Shaping a minibinder for RNA polymerase subunit sigma-24

The starting design is a 64-residue minibinder that lays its third helix across a largely helical surface of RNA polymerase subunit sigma-24 from Chitinophagaceae. All structures and binding effects described here are computed, not measured.

Target: MNNQNSMTDERLIQFYLNGDPNALATLVELYKDRIYRSIYSIVQDKYAAEEIFHEVFIRIIDNLMAGKTAEEGNFLQWAMKLAYSLCVEHTRRANRAIVLDQNDKSKDVTSIPAAISRPGTGYHESHGKIKNMIDLLPDEQREVMVLNHYAGLSFKEIADTMQCSLNSALDNMKFGLTNLRKLMAEKEIVLQ

Starting binder: DDDDDDLDGFSEEEKELIKQADKIFEDDGSDLSDFSEDEQIRILEVAGKSFFRKLRKKFGYRFR

Computed backbone of the complex, before any changes:
Amino acid sequence: MNNQNSMTDERLIQFYLNGDPNALATLVELYKDRIYRSIYSIVQDKYAAEEIFHEVFIRIIDNLMAGKTAEEGNFLQWAMKLAYSLCVEHTRRANRAIVLDQNDKSKDVTSIPAAISRPGTGYHESHGKIKNMIDLLPDEQREVMVLNHYAGLSFKEIADTMQCSLNSALDNMKFGLTNLRKLMAEKEIVLQ
Amino acid sequence: DDDDDDLDGFSEEEKELIKQADKIFEDDGSDLSDFSEDEQIRILEVAGKSFFRKLRKKFGYRFR
């Protein structure tokens, strides 16, 4: 069912390499919303997401000019692998800056994972309720669900993207769905 | 009632997988390991799609 997308991607990459700049613009239009939504949901920072999104396409252009292309013809996974790596690096830098800013307070709190122990501490806007539930998941569970649902990657592609085993990706999806179903049931009770 | 509208976009095979997923996740998902790898993949893919459609419908959220 998806052979059509891979053949289209390969043809567009070939047109771009043969000097048609519109081919790259077409690839961007095909995938930009899925790539951006995934980046934004992983880093949860509008300005970082915009910078990472831009950097992904700079790196794609550089790789294409160097004769490198998506292995197995999967442009979206290739772009998401680059994006995920940048998201991880951004999150590491942001967490280090936060720890340095809150050196006294973080000593008391760092023994408990902040993502798990702080539901609702992210100051969620009233218009983003489902986004708020996903924000309460551990990073790896949220990331697998985002890559699967927003980016549309298969679990095998997710495992390659995140550099983890297929079983780890499946487990994180399973635990993420279990946790979200529990959170949704609790919300339905409160909203009654 | 309108839970069936979320199923309208699914094939008959996907509807059966959704039923399996609902049963598995009522018990914390531990039974998923009883399925083959390919079955787990299909169950989880359909469960994810079904869950997000249900959330969008129940809470009106659009994943901006």
């Amino acid at each position: 069912m998806n052979n059509q997308n891979s053949m289209t991607d390969e043809r567009l990459i070939q047109f771009y390499l043969n000097g048609d700049p519109n081919a790259l613009a077409t690839l961007v239009e095909l995938y930009k919303d899925r790539i951006y939504r995934s980046i934004y949901s992983i880093v949860q920072d509008k300005y970082a997401a915009e910078e990472i999104f831009h950097e992904v396409f700079i790196r794609i252009i550089d790789n294409l000019m160097a004769g490198k292309t998506a292995e197995e013809g999967n442009f979206l996974q290739w772009a998401m692998k680059l994006a995920y790596s940048l998201c991880v690096e951004h999150t590491r830098r942001a967490n280090r800056a936060i720890v340095l800013d809150q050196n006294d307070k973080s000593k008391d709190v760092t023994s408990i994972p902040a993502a798990i122990s702080r539901p609702g501490t992210g100051y969620h806007e009233s218009h983003g309720k489902i986004k708020n539930m996903i924000d309460l998941l551990p990073d790896e569970q949220r990331e697998v669900m985002v890559l699967n649902h927003y980016a549309g990657l298969s679990f095998k592609e997710i495992a390659d993207t995140m550099q983890c085993s297929l079983n780890s990706a499946l487990d994180n999806m399973k635990f993420g769905l279990t946790n979200l179903r529990k959170l949704m049931a609790e919300k339905e009770i409160v909203l009654q | 009632d309108d839970d069936d509208d979320d199923l309208d976009g699914f094939s008959e095979e996907e509807k059966e997988l959704i039923k399996q997923a609902d049963k598995i996740f009522e018990d914390d998902g531990s039974d998923l390991s009883d399925f083959s790898e390919d079955e787990q993949i299909r169950i989880l893919e359909v469960a994810g799609k079904s869950f997000f459609r249900k959330l969008r419908k129940k809470f009106g959220y659009r994943f901006r």

Binder Leu44 sits against target Phe155, Leu170, Met173 and Lys174, while binder Phe52, Leu55 and Phe59 cover greasy patches farther along. From the second helix, Phe25 reaches target Leu177 and its neighbours, and Asp22 pairs with target Arg181. Each candidate makes substitutions in the best design so far and is compared with it; only improvements carry forward.

Problem: Would Leu44→Met + Leu55→Met change how the binder binds?

Solution: No, predicted binding is essentially unchanged. Met44 keeps leucine's partners, and Met55 still meets target Met133 and Met184. Both sites seem to accept either flexible, greasy side chain.

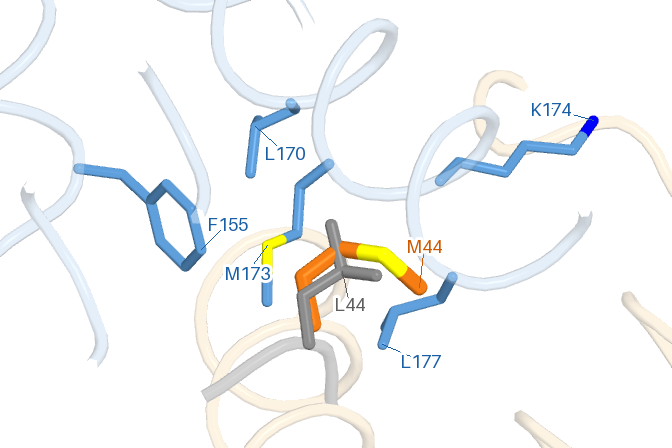
Leu44→Met beside target Phe155, Leu170 and Met173, with the old side chain gray, the new one orange and target residues blue. The close-ups each come from a single predicted structure, whose polar contacts are dashed; the text goes by what most predictions agree on, which may be fewer bonds.

Problem: Does the binder bind better with Lys58→Arg + Tyr61→Thr?

Solution: No, it is predicted to do about the same. Position 58 trades its salt bridge with target Glu188 for contact with Met184, and Thr61 lets go of target Ile130 and Lys131. Neither lost interaction looks essential.

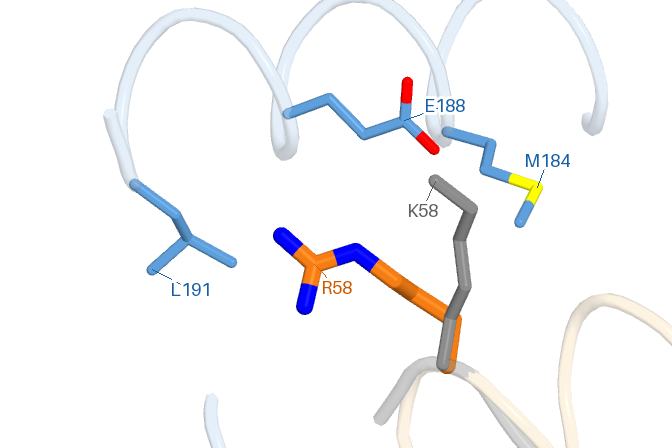
Lys58→Arg with target Met184, Glu188 and Leu191.

Problem: Is the binder improved by Phe25→Tyr + Leu44→Tyr + Phe51→Leu + Phe52→Leu?

Solution: It appears not; predicted binding is far worse. No reliable placement emerges. All these positions made hydrophobic contacts, and tyrosine may crowd the site at 44, but no single substitution can be blamed.

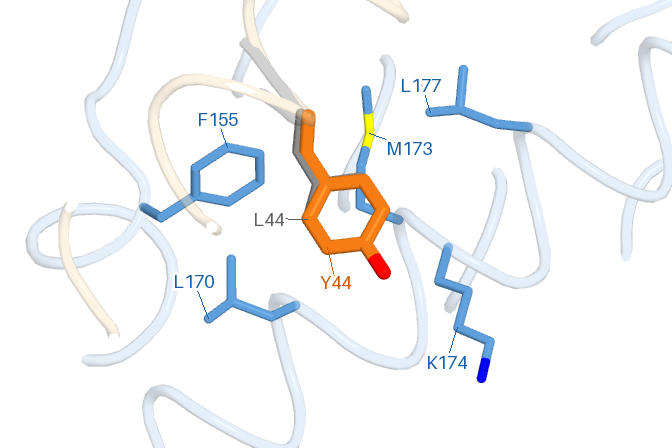
Leu44→Tyr among target Phe155, Leu170, Met173 and Lys174.

Problem: With Glu45→Gln + Phe51→Glu, would the binder hold on more firmly?

Solution: Yes, more firmly, by prediction. Glu45 rested against target Phe155; Gln45 instead hydrogen-bonds to target Asn148. Glu51 gives up phenylalanine's contacts with target Leu180 and Met184, but stays beside Leu177 and forms a salt bridge with Arg181. Matching polar partners plausibly outweighs the lost greasy surface, though the credit is shared. Both substitutions carry forward.

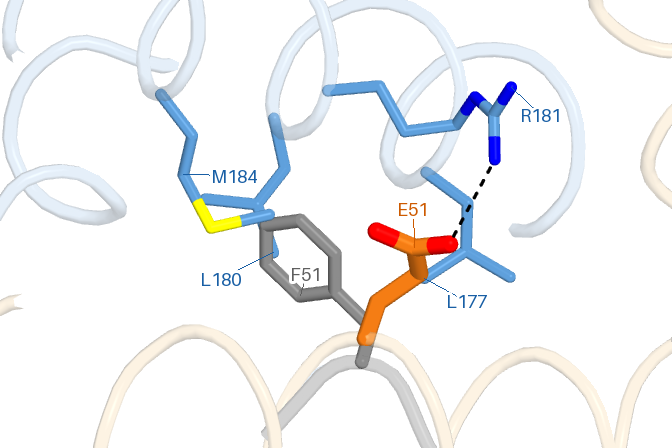
Phe51→Glu with target Leu177, Leu180, Arg181 and Met184.

Problem: Would Glu26→Asn + Glu37→Gln + Leu44→Met + Arg64→Ala make the binder bind any differently?

Solution: Yes, it is predicted to bind more strongly. Glu26 only grazed target Arg181, whereas Asn26 hydrogen-bonds to it. Gln37 retains contact with target Leu166 and adds a hydrogen bond to Asn167. Met44 keeps the same neighbours, and position 64 remains marginal. Elsewhere, binder Asp31 gains a salt bridge with target Lys174, while binder Ile41 leaves target Phe155. The new polar bonds are a likely explanation, though none is tested alone. This candidate becomes the best design so far.

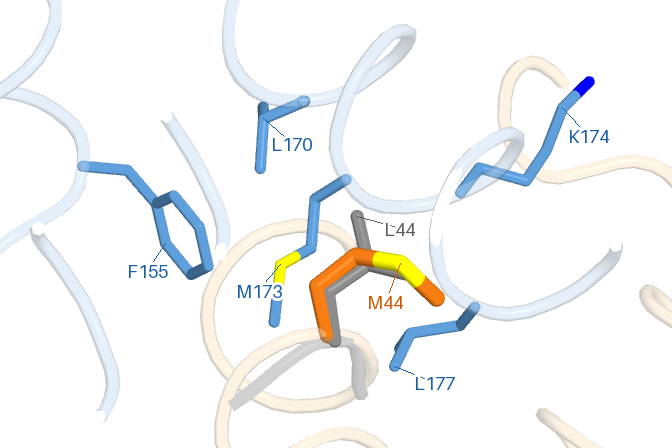
Leu44→Met with target Phe155, Leu170, Met173 and Lys174.

Problem: Does the binder bind better with Asp31→Glu + Gln40→Met + Phe52→Gln + Leu55→Trp?

Solution: No, the prediction is far worse. The binding arrangement becomes uncertain. Phe52 lay against target Ile134, Met145 and His149, a patch that polar glutamine may suit poorly, and tryptophan may be too bulky at 55.

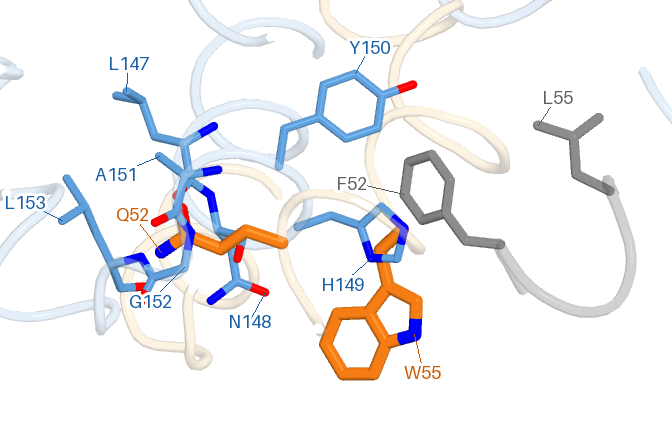
Leu55→Trp + Phe52→Gln, overlaid on the earlier design's pose, near target Asn148, His149 and Tyr150.

Problem: Is the binder improved by Asn26→Pro + Asp31→Asn + Gln45→Phe + Phe59→Val?

Solution: It appears not; modelled binding falls sharply. No dependable pose is found. The substitutions remove side chains that bonded to target Arg181 and Asn148, neutralize the partner of Lys174 and shrink the ring covering Met184 and Leu191. Proline may also disturb the binder's second helix.

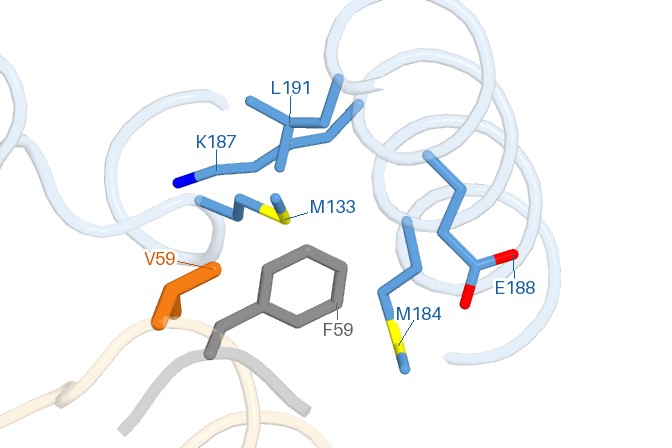
Phe59→Val with target Met133, Met184 and Leu191.

Problem: Given Asp22→Gln + Ile41→Trp, would the binder grip more firmly?

Solution: No, its predicted grip is much weaker. Isoleucine touched target Leu170, and Trp41 extends to Val144, Asn148, Phe155, Ile158 and Met173 as well. But the binder shifts: Gln22 loses the salt bridge to target Arg181, Asn26 loses its hydrogen bond, and Ile24 and Phe25 leave target Lys174. Extra contact in one place may come at the second helix's expense.

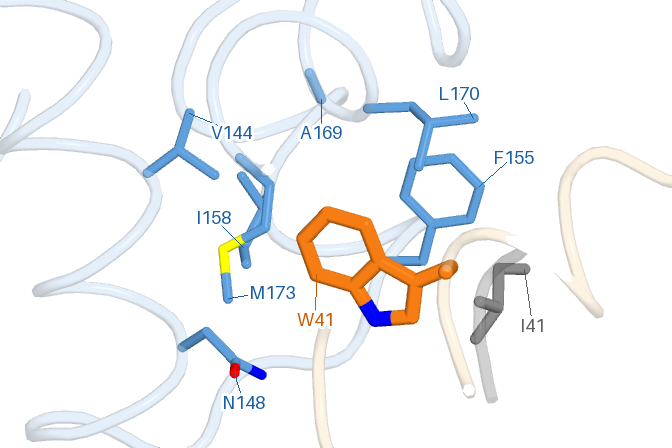
Ile41→Trp among target Val144, Phe155, Ile158 and Leu170.

Problem: Would Phe25→Leu + Lys54→Arg alter binding?

Solution: No, essentially no change is predicted. Leu25 loses target Thr178 but keeps Lys174, Leu177 and Arg181. Arg54 drops contact with target Met184 and still puts a positive charge near Arg181.

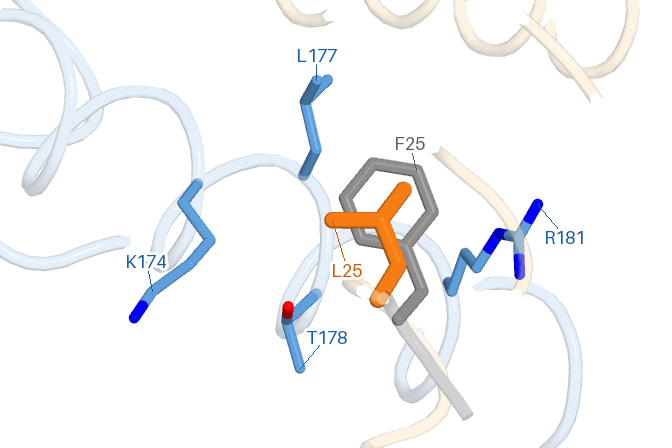
Phe25→Leu with target Lys174, Leu177, Thr178 and Arg181.

Problem: Does the binder bind better with Phe25→Leu + Asp38→Glu?

Solution: No, computed binding is about the same. Leu25 again keeps most of phenylalanine's contacts, and neither acid at 38 engages the target consistently. Position 25 apparently does not need an aromatic ring.

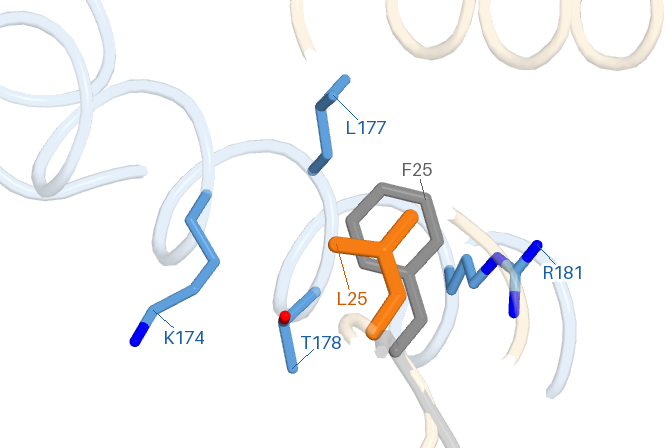
Phe25→Leu beside target Lys174, Leu177 and Arg181.

Problem: Is the binder improved by Ile41→Ser + Ala47→Leu?

Solution: It appears not; predicted binding worsens greatly. The binder sits differently, with Ser41 losing target Leu170. Where alanine brushed target Leu177, Leu47 now meets Pro138 and Asn179. Lost greasy contact at 41 or added bulk at 47 could be responsible.

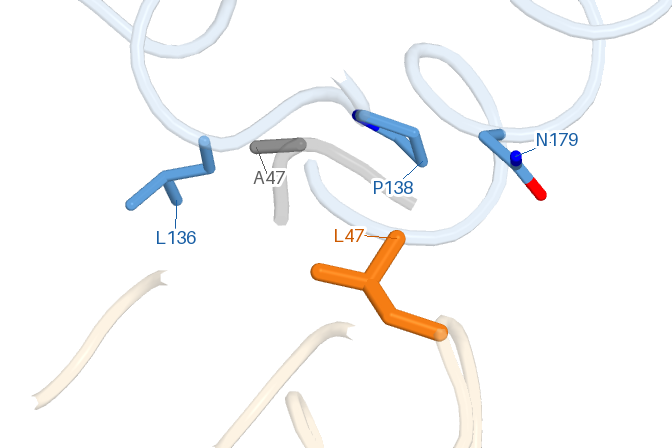
Ala47→Leu, with the old binder overlaid on the new pose, near target Leu136, Pro138 and Asn179.

Problem: With Asp22→Gln + Ala47→Gly + Phe52→Leu + Lys58→Arg, would the binder hold on more firmly?

Solution: No, far less firmly in the model. Its position cannot be trusted. Gln22 lacks the charge that paired with target Arg181, Leu52 offers less surface to the Ile134 patch, and glycine can loosen a helix. Arg58 was tolerated earlier, making it a less likely cause.

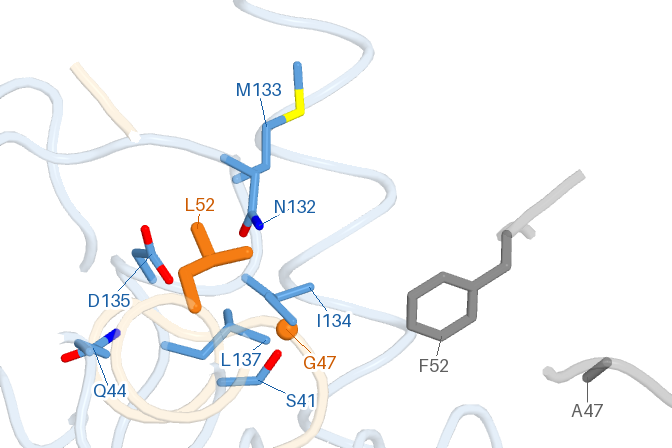
Phe52→Leu + Ala47→Gly, overlaid on the earlier design's pose, near target Met133, Ile134 and Leu137.

Problem: Would Asn26→His + Gln40→Trp make any difference to binding?

Solution: Yes, it is predicted to be much weaker. The model settles on no clear arrangement. Asn26 bonded to target Arg181 and Gln40 lay against Leu170; the larger rings may fit these places poorly.

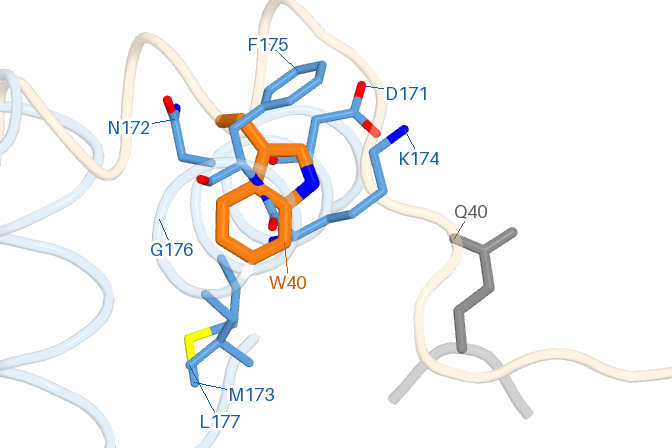
Gln40→Trp, overlaid on the earlier design's pose, near target Asp171, Met173 and Lys174.

Problem: Does the binder bind better with Arg56→Asn + Arg62→Glu?

Solution: No, the prediction stays about level. Neither arginine had a lasting target contact, Asn56 gains none, and Glu62 only skims target Ile130, Lys131 and Asn132.

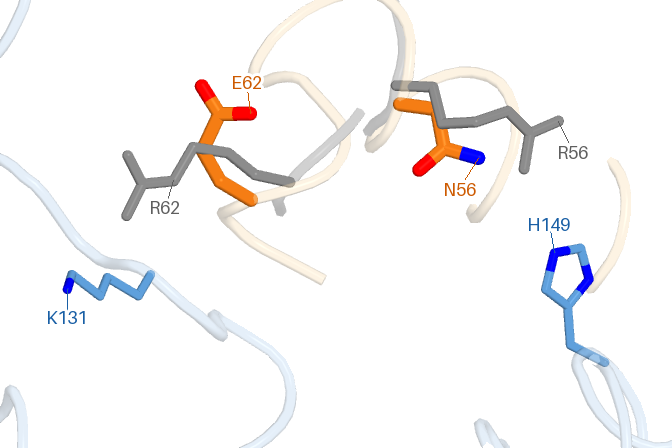
Arg62→Glu + Arg56→Asn with target Lys131 and His149.

Problem: Is the binder improved by Glu51→Arg + Leu55→Tyr + Arg56→Gln + Tyr61→Arg?

Solution: It appears not; expected binding is far poorer. No credible pose results. Arg51 would replace attraction to target Arg181 with repulsion, and Tyr55 may crowd target Met133 and Met184. Positions 56 and 61 had no stable contacts to lose.

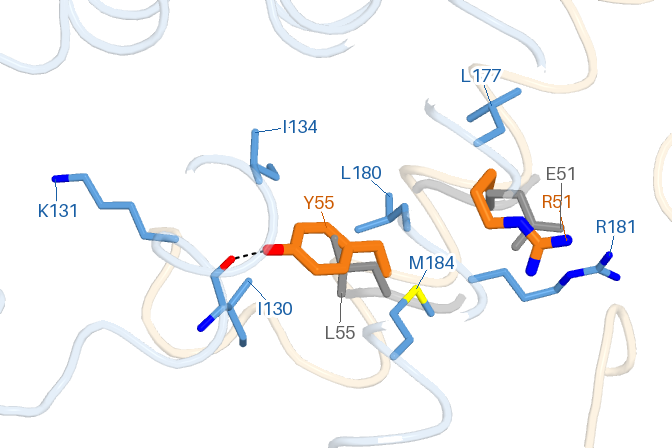
Leu55→Tyr + Glu51→Arg with target Ile134, Leu177, Arg181 and Met184.

Problem: Given Leu32→Phe + Ile41→Val + Met44→Leu + Ala47→Met, would the binder hold on more firmly?

Solution: No, less firmly, as modelled. Phe32 keeps target Lys174 but loses Leu170, Val41 adds target Phe155, Leu44 matches methionine's contacts, and Met47 reaches target Arg181. Target Lys174 loses binder Ile24 and its salt bridge with Asp31, while gaining a hydrogen bond from Gln40. That exchange may be costly, but the mixed contacts do not settle the cause.

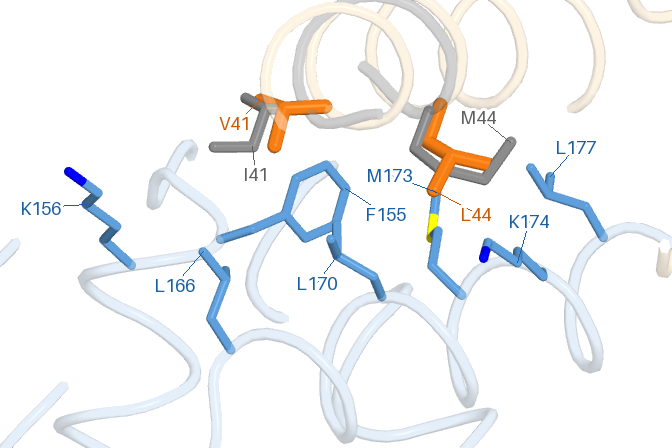
Met44→Leu + Ile41→Val with target Phe155, Leu166, Leu170 and Met173.

Problem: Would Leu32→Gly + Gln37→Asp change how the binder binds?

Solution: Yes, predicted binding is far weaker. The placement becomes unreliable. Glycine removes the loop side chain that covered target Leu170 and Lys174, and the shorter, charged Asp37 may not reproduce glutamine's contacts with target Leu166 and Asn167.

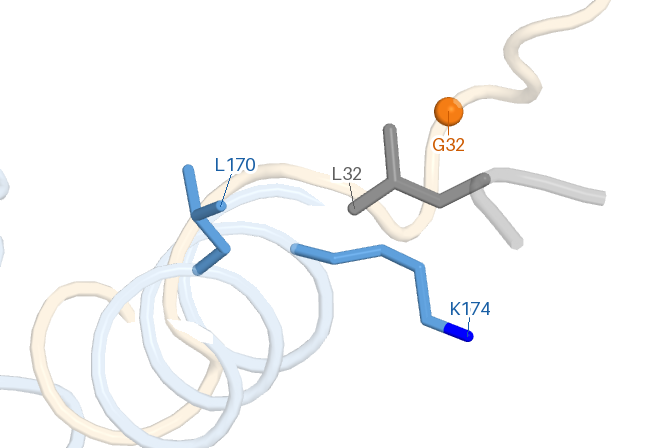
Leu32→Gly, overlaid on the earlier design's pose, with target Leu170 and Lys174.

The best design overall carries Glu26→Asn + Glu37→Gln + Leu44→Met + Glu45→Gln + Phe51→Glu + Arg64→Ala. It is predicted to bind far better than the start, with a confidently modelled interface.

Final binder: DDDDDDLDGFSEEEKELIKQADKIFNDDGSDLSDFSQDEQIRIMQVAGKSEFRKLRKKFGYRFA

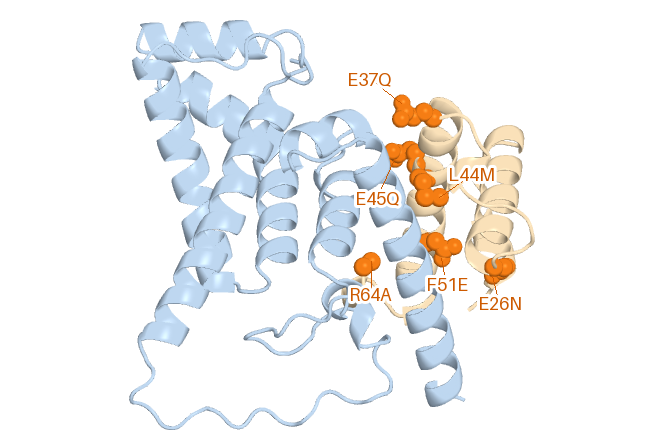
The whole final complex, with the target pale blue, the binder pale orange and side chains that differ from the start as orange spheres.

Against this target, the predictions favor a hydrophobic strip supported by matched polar partners. On the binder, that means Leu or Met at 44 and 55, Phe or Leu at 25, and keeping Leu32 and Ile41 against target Leu170, Phe52 against Ile134 and Met145, and Phe59 against Met184 and Leu191. Around the strip, they favor acids at binder positions 22 and 51 for target Arg181 and at 31 for Lys174, with amides at 26, 37 and 45 for target Arg181, Asn167 and Asn148. Binder positions 38, 56, 61 and 62 look permissive.

The predictions disfavor candidates that put large rings at binder positions 40, 41, 44 or 55, replace Ala47 or Phe52, strip the side chain from 32, neutralize Asp22 or make 51 positive. Because substitutions always came in groups, each of these preferences is an inference.